Side-chain changes in a minibinder against macro domain protein CT2219

The starting design was a helical minibinder of 79 residues, modelled against the macro domain-containing protein CT2219. All structures and binding outcomes described here were computed predictions, not measurements.

Target sequence: MPDNVLIHAIKADITSLTVDAIVNAANTSLLGGGGVDGAIHRAAGPKLLEACRELGGCLTGEAKITKGYRLPATFVIHTVGPVWHGGNHGEAELLASCYRNSLKLAIEHHCRTIAFPSISTGIYGYPVEQAAAIAITTVREMLADERGIEKVIFCCFSDRDLDVYQKALAAG

Starting binder sequence: MKLEELKKEMTKPFLEALKKNYKKNYGEEEGEKYYKEGKEFFLKFAKEVESLMEFVDYLIQEAGENEEFAKLLKEKLAQ

Computed backbone of the complex, before any changes:
Amino acid sequence: MPDNVLIHAIKADITSLTVDAIVNAANTSLLGGGGVDGAIHRAAGPKLLEACRELGGCLTGEAKITKGYRLPATFVIHTVGPVWHGGNHGEAELLASCYRNSLKLAIEHHCRTIAFPSISTGIYGYPVEQAAAIAITTVREMLADERGIEKVIFCCFSDRDLDVYQKALAAG
Amino acid sequence: MKLEELKKEMTKPFLEALKKNYKKNYGEEEGEKYYKEGKEFFLKFAKEVESLMEFVDYLIQEAGENEEFAKLLKEKLAQ
Repeated sequence: MPDNVLIHAIKADITSLTVDAIVNAANTSLLGGGGVDGAIHRAAGPKLLEACRELGGCLTGEAKITKGYRLPATFVIHTVGPVWHGGNHGEAELLASCYRNSLKLAIEHHCRTIAFPSISTGIYGYPVEQAAAIAITTVREMLADERGIEKVIFCCFSDRDLDVYQKALAAG
Repeated sequence: MKLEELKKEMTKPFLEALKKNYKKNYGEEEGEKYYKEGKEFFLKFAKEVESLMEFVDYLIQEAGENEEFAKLLKEKLAQ
């Protein structure tokens, strides 16, 4: 692991974080949903939606980037996580792809700090323990040779999810 | 359950969930404007989609955080 990359989990409102990029757990249309997606759109203001309309949607496992507009974050990276169907439909690979593609965009835009929500663990139904393991493993693998990213935050909504992410980070 | 039956039964509840989501996110006036666009997108998608799983994923992804809708969808899929 790179010695100077900080990876940790916090319980916070991702829309309040002053980081270079926050990741949005988006839907395929990119036109805003519930949960963290709705909160990001409400906090960023209507220009975020206008920018998202111009992107023309986003496939599961892929990511696209916009400015943060009214958010303290400089960028929003929109990624679409898989819906959970029991684990036999490539969900793990698609979830890993979300983290990989989001980090790739952050690096391309010279971000040093990035915050992730818990992708797919809400109404998309991904078991949080498995999702956290994939998130942490993928971020660690992507950052093994990368020197641009200095801090990754897993931004959890609940104490339960925070505990899961903290335990998974400590185990590895 | 067959895709065409699910389309028929879930369109109205989905559009209601979508409308609530847009109004929550963007307010009454702007929410209504963007809801009409989202509705048009959905109706085209629903006409063209041929995979049950793709249709179900779209409904789950686009309905926002709506527990009533999620419960109804789960019930219909169990039939």

The binder's first helix lay against a glycine-rich target loop, where its Asn21, Asn25 and Tyr26 formed hydrogen bonds to the backbone. From the second helix, Tyr34 and Glu37 reached a target helix bearing Leu49 and Arg53. The third helix ran from the target's His85 and His89, past Val83 and Tyr124, to Asn27, Ser29 and the glycine-rich loop. Each variant was compared with the parent sequence, meaning the best design up to that point.

The first variant, Met53Phe/Asp57Met, ranked far worse. In the parent, Met53 had rested against the target's His85 and His89, while Asp57 touched Val83 and hydrogen-bonded to His85. The variant could not be placed reliably on the target. A rigid ring at 53 or the loss of the polar group at 57 could have been responsible.

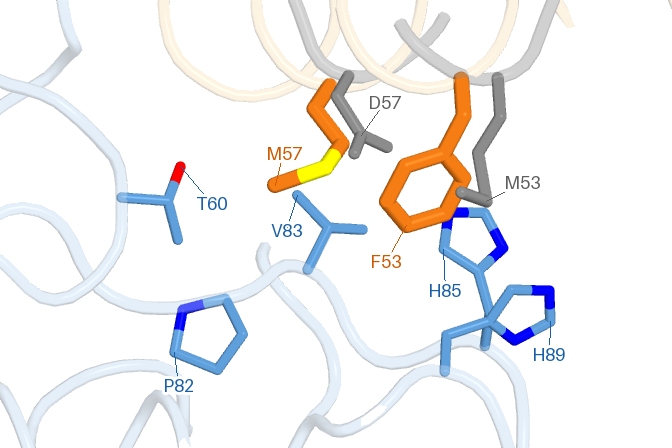
Met53Phe/Asp57Met near target Val83, His85 and His89, with old side chains in gray, new ones in orange and target residues in blue. Each close-up shows one of several predicted models, with close polar atoms joined by dashes; only those that persist from model to model count as bonds in the text.

Gln61Glu produced a large predicted loss. The binder's glutamine had lain against the target's Val83 and Tyr124, and with glutamate no dependable binding arrangement emerged. The two side chains are nearly the same shape, which suggested a cost for placing charge beside these largely nonpolar neighbours.

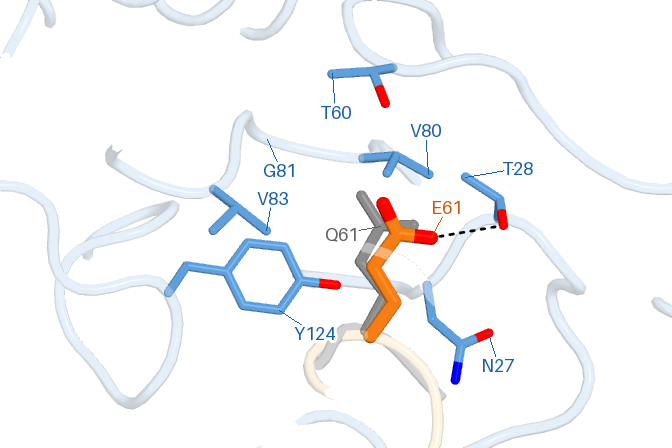
Gln61Glu with target Asn27, Thr28, Val83 and Tyr124.

Gly64Ser also ranked far below the parent. The binder's glycine had only grazed the target's Gly33, Gly34 and Ile123, yet serine left the complex uncertain. Glycine lets a helix approach another surface closely, and there may have been no room for even a small side chain.

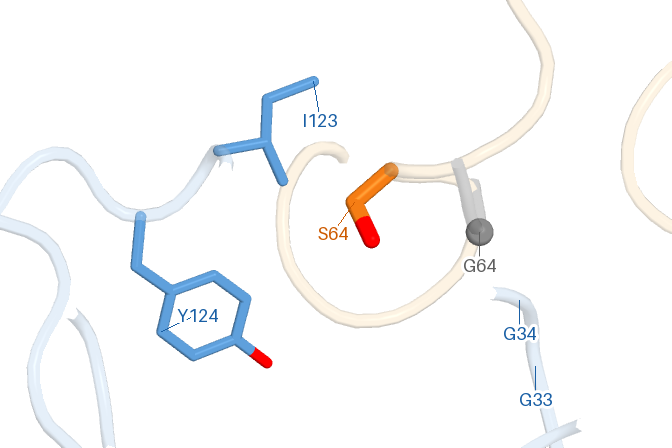
Gly64Ser with target Gly33, Gly34, Ile123 and Tyr124.

With Asp57Glu, the predicted loss was large. The change kept the charge but lengthened the side chain, and the model no longer settled on a pose. The extra methylene probably carried the carboxylate past the position from which aspartate had bonded to the target's His85.

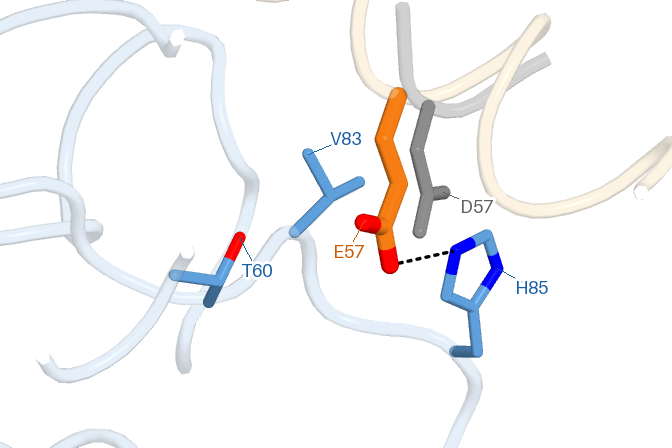
Asp57Glu with target Thr60, Val83 and His85.

Glu62Tyr ranked worse. The glutamate had hydrogen-bonded to the target's Asn27 and Ser29 and to the backbone of Thr28 and Ser29. Tyrosine lay against Asn27 and Ser29 but bonded only to the latter. Elsewhere, the binder's Gln61 lost touch with target Val83, and its Asn21 lost a bond to target Gly32, so the bulky ring may have disturbed the wider fit.

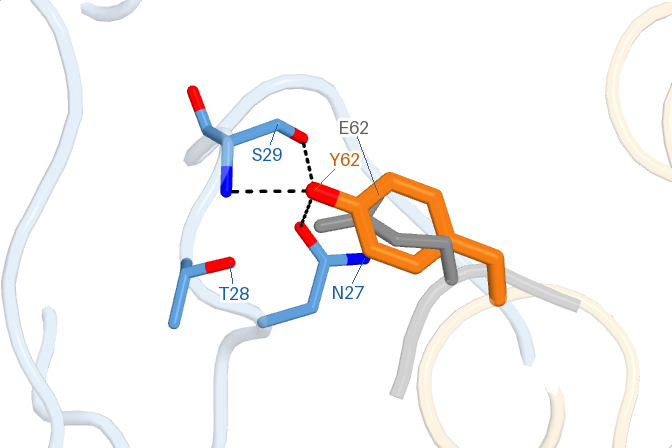
Glu62Tyr with target Asn27, Thr28 and Ser29.

Asp57Tyr brought a large predicted loss, with no trustworthy placement of the binder. An aromatic ring had replaced the short acid beside the target's Val83 and His85. Together with the glutamate result, this suggested a site with little tolerance for a longer side chain.

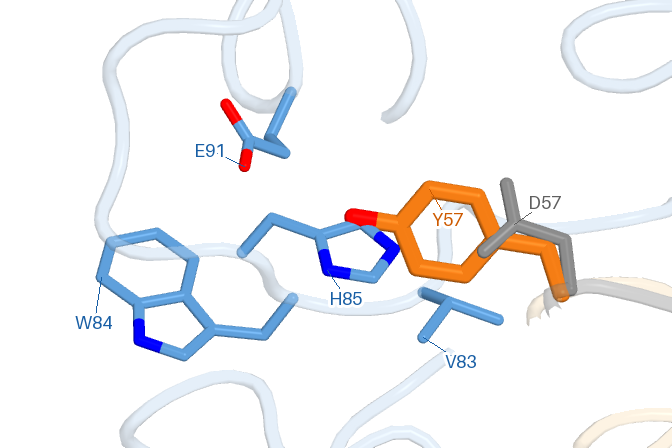
Asp57Tyr, with the variant laid onto the earlier design's pose, beside target Val83, Trp84, His85 and Glu91.

Asn21Asp ranked below the parent. Asparagine had bonded to the backbone of the target's Gly32 and touched Gly33, whereas aspartate made no lasting contact. The binder's Tyr26 and Glu62 also lost bonds to the target backbone. A carboxylate cannot donate a hydrogen bond and is costly to remove from water, so it may have suited this loop poorly.

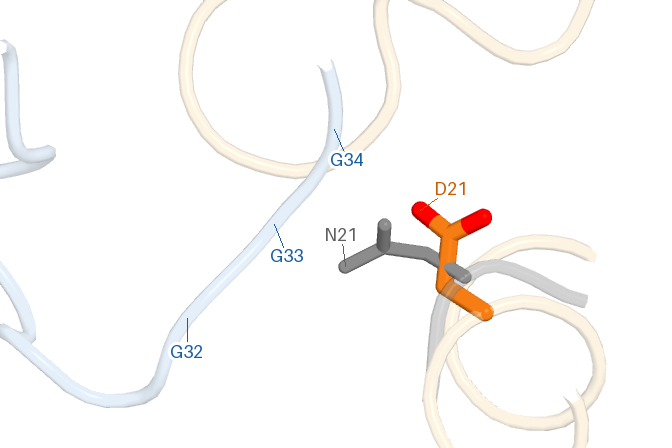
Asn21Asp with target Gly32, Gly33 and Gly34.

Gln61Leu gave a predicted gain and became the parent sequence. Leucine met the same target residues as glutamine, Val83 and Tyr124, but presumably suited them better because it buried no polar amide. The first helix adjusted as well: binder Tyr22 gained bonds to the backbone of target Leu31 and Gly32, while Asn21 gave up its contacts.

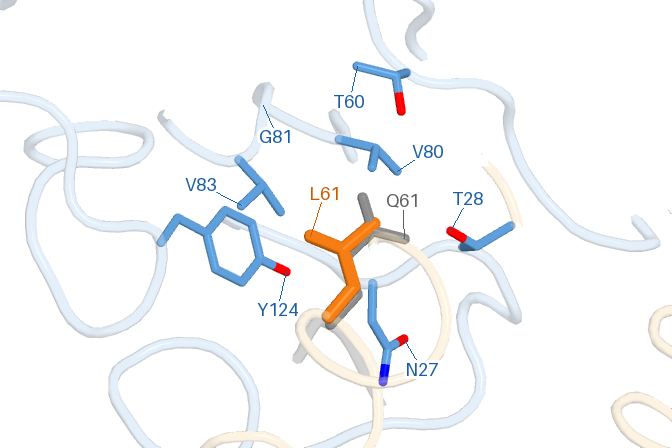
Gln61Leu with target Asn27, Thr28, Val83 and Tyr124.

Leu61Ser ranked far worse than this new parent. Serine touched the target's Asn27 and Tyr124 but not Val83, and the binder's Tyr22 and Tyr26 lost bonds to the glycine-rich loop. A small polar residue probably left unfilled the space that leucine had occupied.

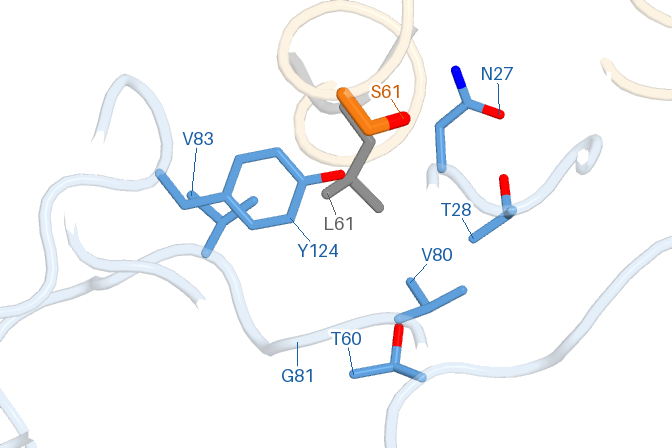
Leu61Ser with target Asn27, Thr28, Val83 and Tyr124.

A large predicted loss followed Tyr58Trp. The binder's tyrosine had leaned on the target's Thr28, and with tryptophan the model found no convincing complex. The broader ring may not have fitted against this loop, although the modest original contact did not explain so large an effect.

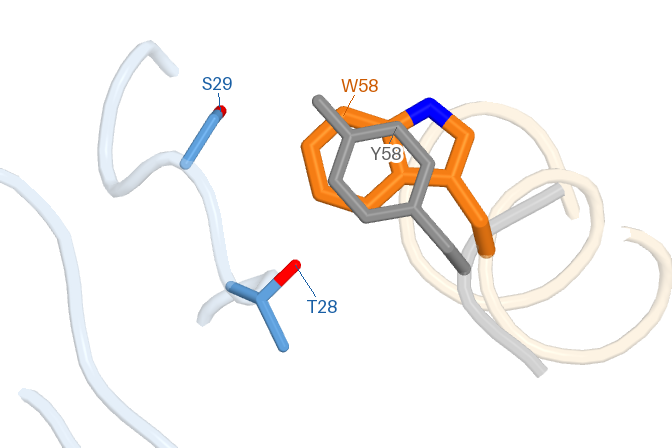
Tyr58Trp with target Thr28 and Ser29.

Tyr26Trp/Glu37Gln ranked about level with the parent and was not carried forward. By then, Tyr26 was bonding to the backbone of target Gly33 and lying against Gly38, His41 and Arg42. Tryptophan lost that bond and covered His41, Gly45, Pro46 and Leu49 instead. Gln37 stayed against target Arg53 but lacked the glutamate's salt bridge. New nonpolar contact may have offset the lost polar interactions, but the two changes could not be judged separately.

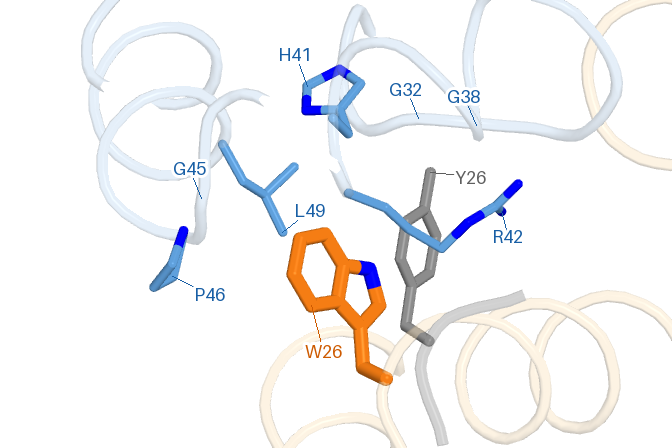
Tyr26Trp with target Gly38, His41, Arg42, Pro46 and Leu49.

Tyr26Leu ranked far worse. Leucine retained contact with the target's Arg42, but lost Gly38, His41 and the bond to Gly33. Since tryptophan had been tolerated without that bond, albeit alongside another change, the broad aromatic surface seemed the more important feature.

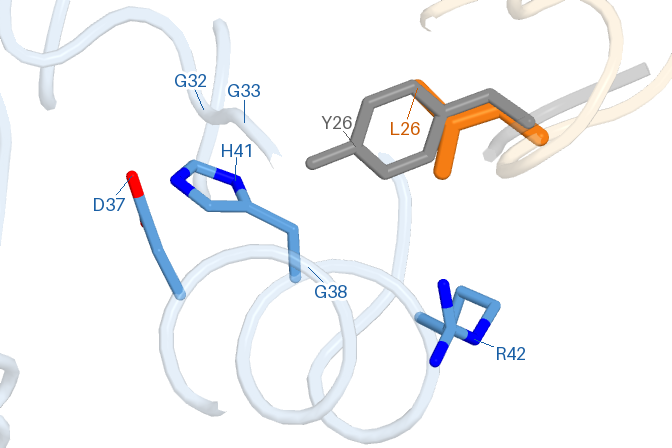
Tyr26Leu with target Gly33, Gly38, His41 and Arg42.

Glu37Tyr ranked better and was carried forward with Leu61. The glutamate had formed a salt bridge with the target's Arg53. Tyrosine spread across Leu49, Glu50 and Arg53 and hydrogen-bonded to Glu50, an arrangement suited to a ring with a polar tip. Around it, binder Glu40 took over the salt bridge to Arg53, and binder Lys33 paired with Glu50 and touched Leu49. The gain probably came from covering more of this helix while still pairing its charges.

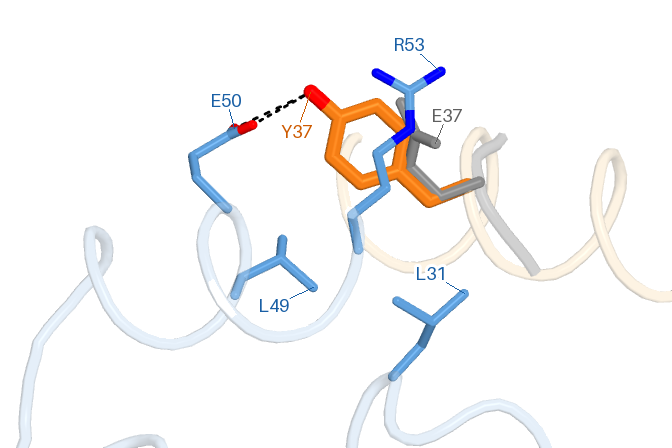
Glu37Tyr with target Leu31, Leu49, Glu50 and Arg53.

Asn21Tyr/Leu61Glu gave a predicted loss. Neither residue at binder position 21 held a steady contact. Glu61 left the target's Val83, kept Tyr124, and turned toward Asn27 and Thr28, hydrogen-bonding to the latter, while several binder bonds to the glycine-rich loop disappeared. The result agreed with the earlier loss for glutamate at 61, though Tyr21 may have contributed.

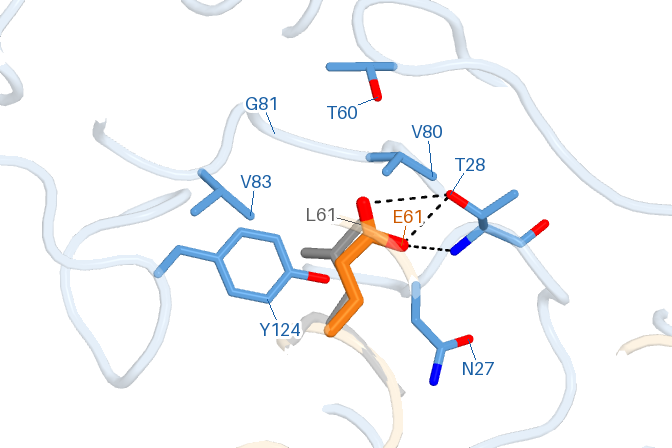
Leu61Glu with target Asn27, Thr28, Val83 and Tyr124.

Phe41Thr/Glu62Gln fell far below the parent in the ranking. The binder's Phe41 had covered the target's Ser29, Gly56 and Gly57, whereas threonine only brushed Ser29 and Leu31. Gln62 kept the bonds to target Asn27 and Ser29 but lost those to the backbone. Removing the ring plausibly left a gap, but neither change was tested alone.

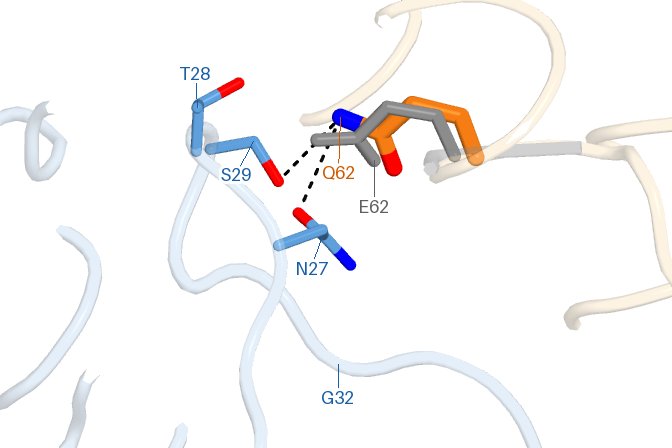
Glu62Gln with target Asn27, Thr28, Ser29 and Gly32.

Ser51Glu led to a large predicted loss and an unresolved pose. The serine sat in a binder loop and had no persistent contact with the target, so the interface offered no explanation. It may have helped to shape the turn into the third helix.

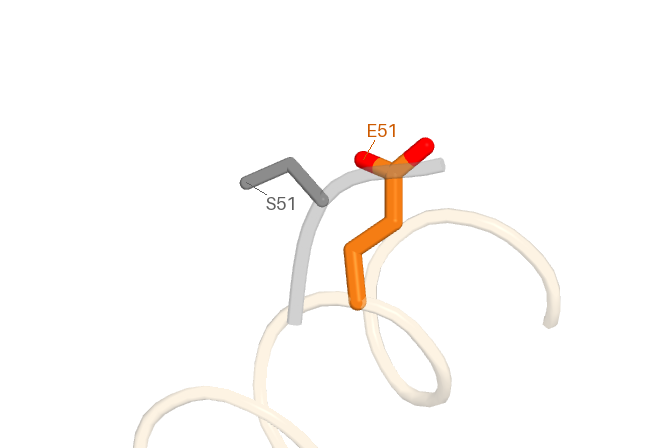
Ser51Glu, with the variant laid onto the earlier design's pose and no target residue near enough to draw.

Glu30Asp left the ranking essentially unchanged, and the parent was retained. The binder's glutamate had only skimmed the target's Pro46, and the shorter aspartate made no regular contact, as might be expected at the edge of an interface.

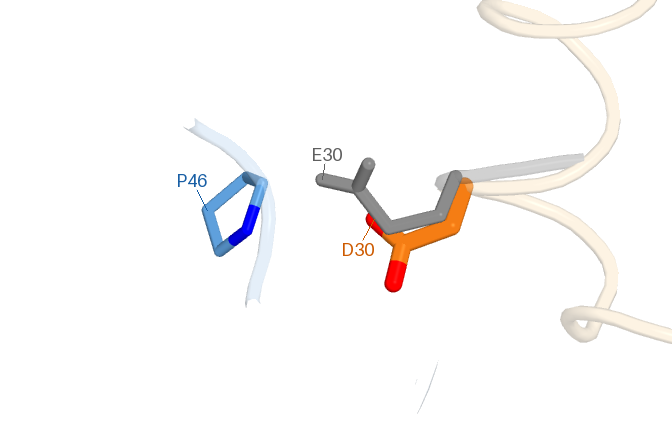
Glu30Asp with target Pro46.

Glu30Asp/Glu62Val ranked better, and both changes were kept. Asp30 again stood clear of the target and had been neutral alone, which pointed to Val62 as the source of the gain. Yet valine made no steady target contact, giving up all of the glutamate's bonds to Asn27, Thr28 and Ser29. Instead, binder Tyr58 moved from target Thr28 to Ser29, Leu61 reached target Asn27, and Asp57 added contact with target His85. Those bonds may not have repaid the cost of taking a charge out of water, and a compact side chain may have let the helix settle more favorably.

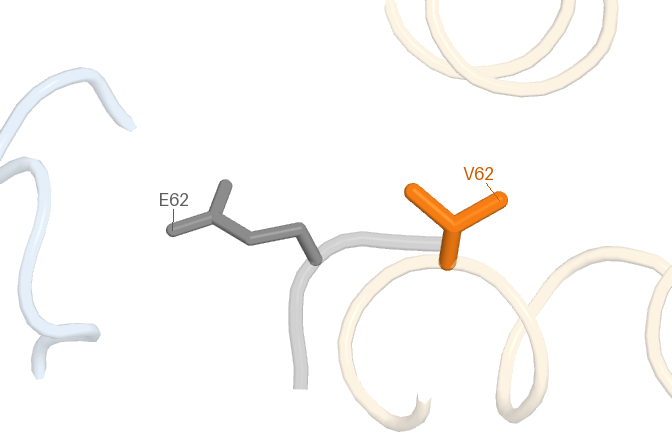
Glu62Val, with the old binder laid onto the new pose and no target residue near enough to draw.

This last variant was the best overall. It carried Glu30Asp/Glu37Tyr/Gln61Leu/Glu62Val, ranked far better than the starting design, and had a confidently predicted interface.

Final binder sequence: MKLEELKKEMTKPFLEALKKNYKKNYGEEDGEKYYKYGKEFFLKFAKEVESLMEFVDYLILVAGENEEFAKLLKEKLAQ

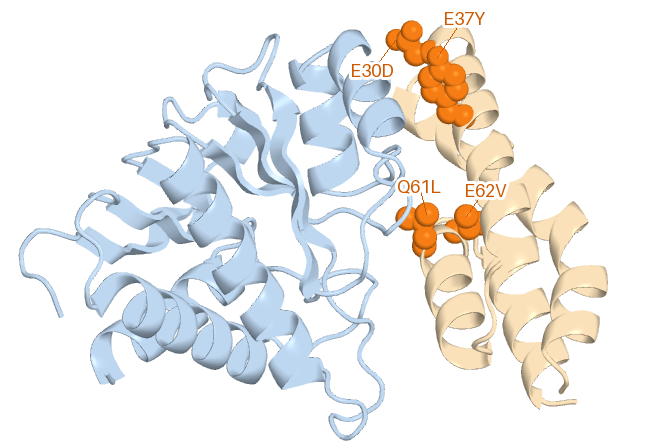
The whole final complex, with the target in pale blue, the binder in pale orange and the side chains that differ from the start as orange spheres.

For this target, the predictions favored aromatic side chains on the binder's first and second helices. Position 26 did best with a large ring against target His41 and Arg42, and position 37 with a tyrosine across Leu49, Glu50 and Arg53, flanked by binder Lys33 and Glu40 as charge partners. Binder Tyr34 and Phe41 covered target Leu31, while Tyr22, Asn25, Tyr26 and Glu65 bonded to the backbone of the glycine-rich loop, although not all were tested individually.

On the third helix, the predictions favored the short Asp57 at target His85, with Met53 beside it, tyrosine over tryptophan at 58, hydrophobic leucine at 61, compact valine at 62 and glycine at 64. They disfavored longer side chains at 57, acidic or small polar residues at 61, a bulky ring at 62, leucine at 26, aspartate at 21 and glutamate in place of the loop's Ser51. Side chains that fitted the available space appeared to matter more than preserving every hydrogen bond.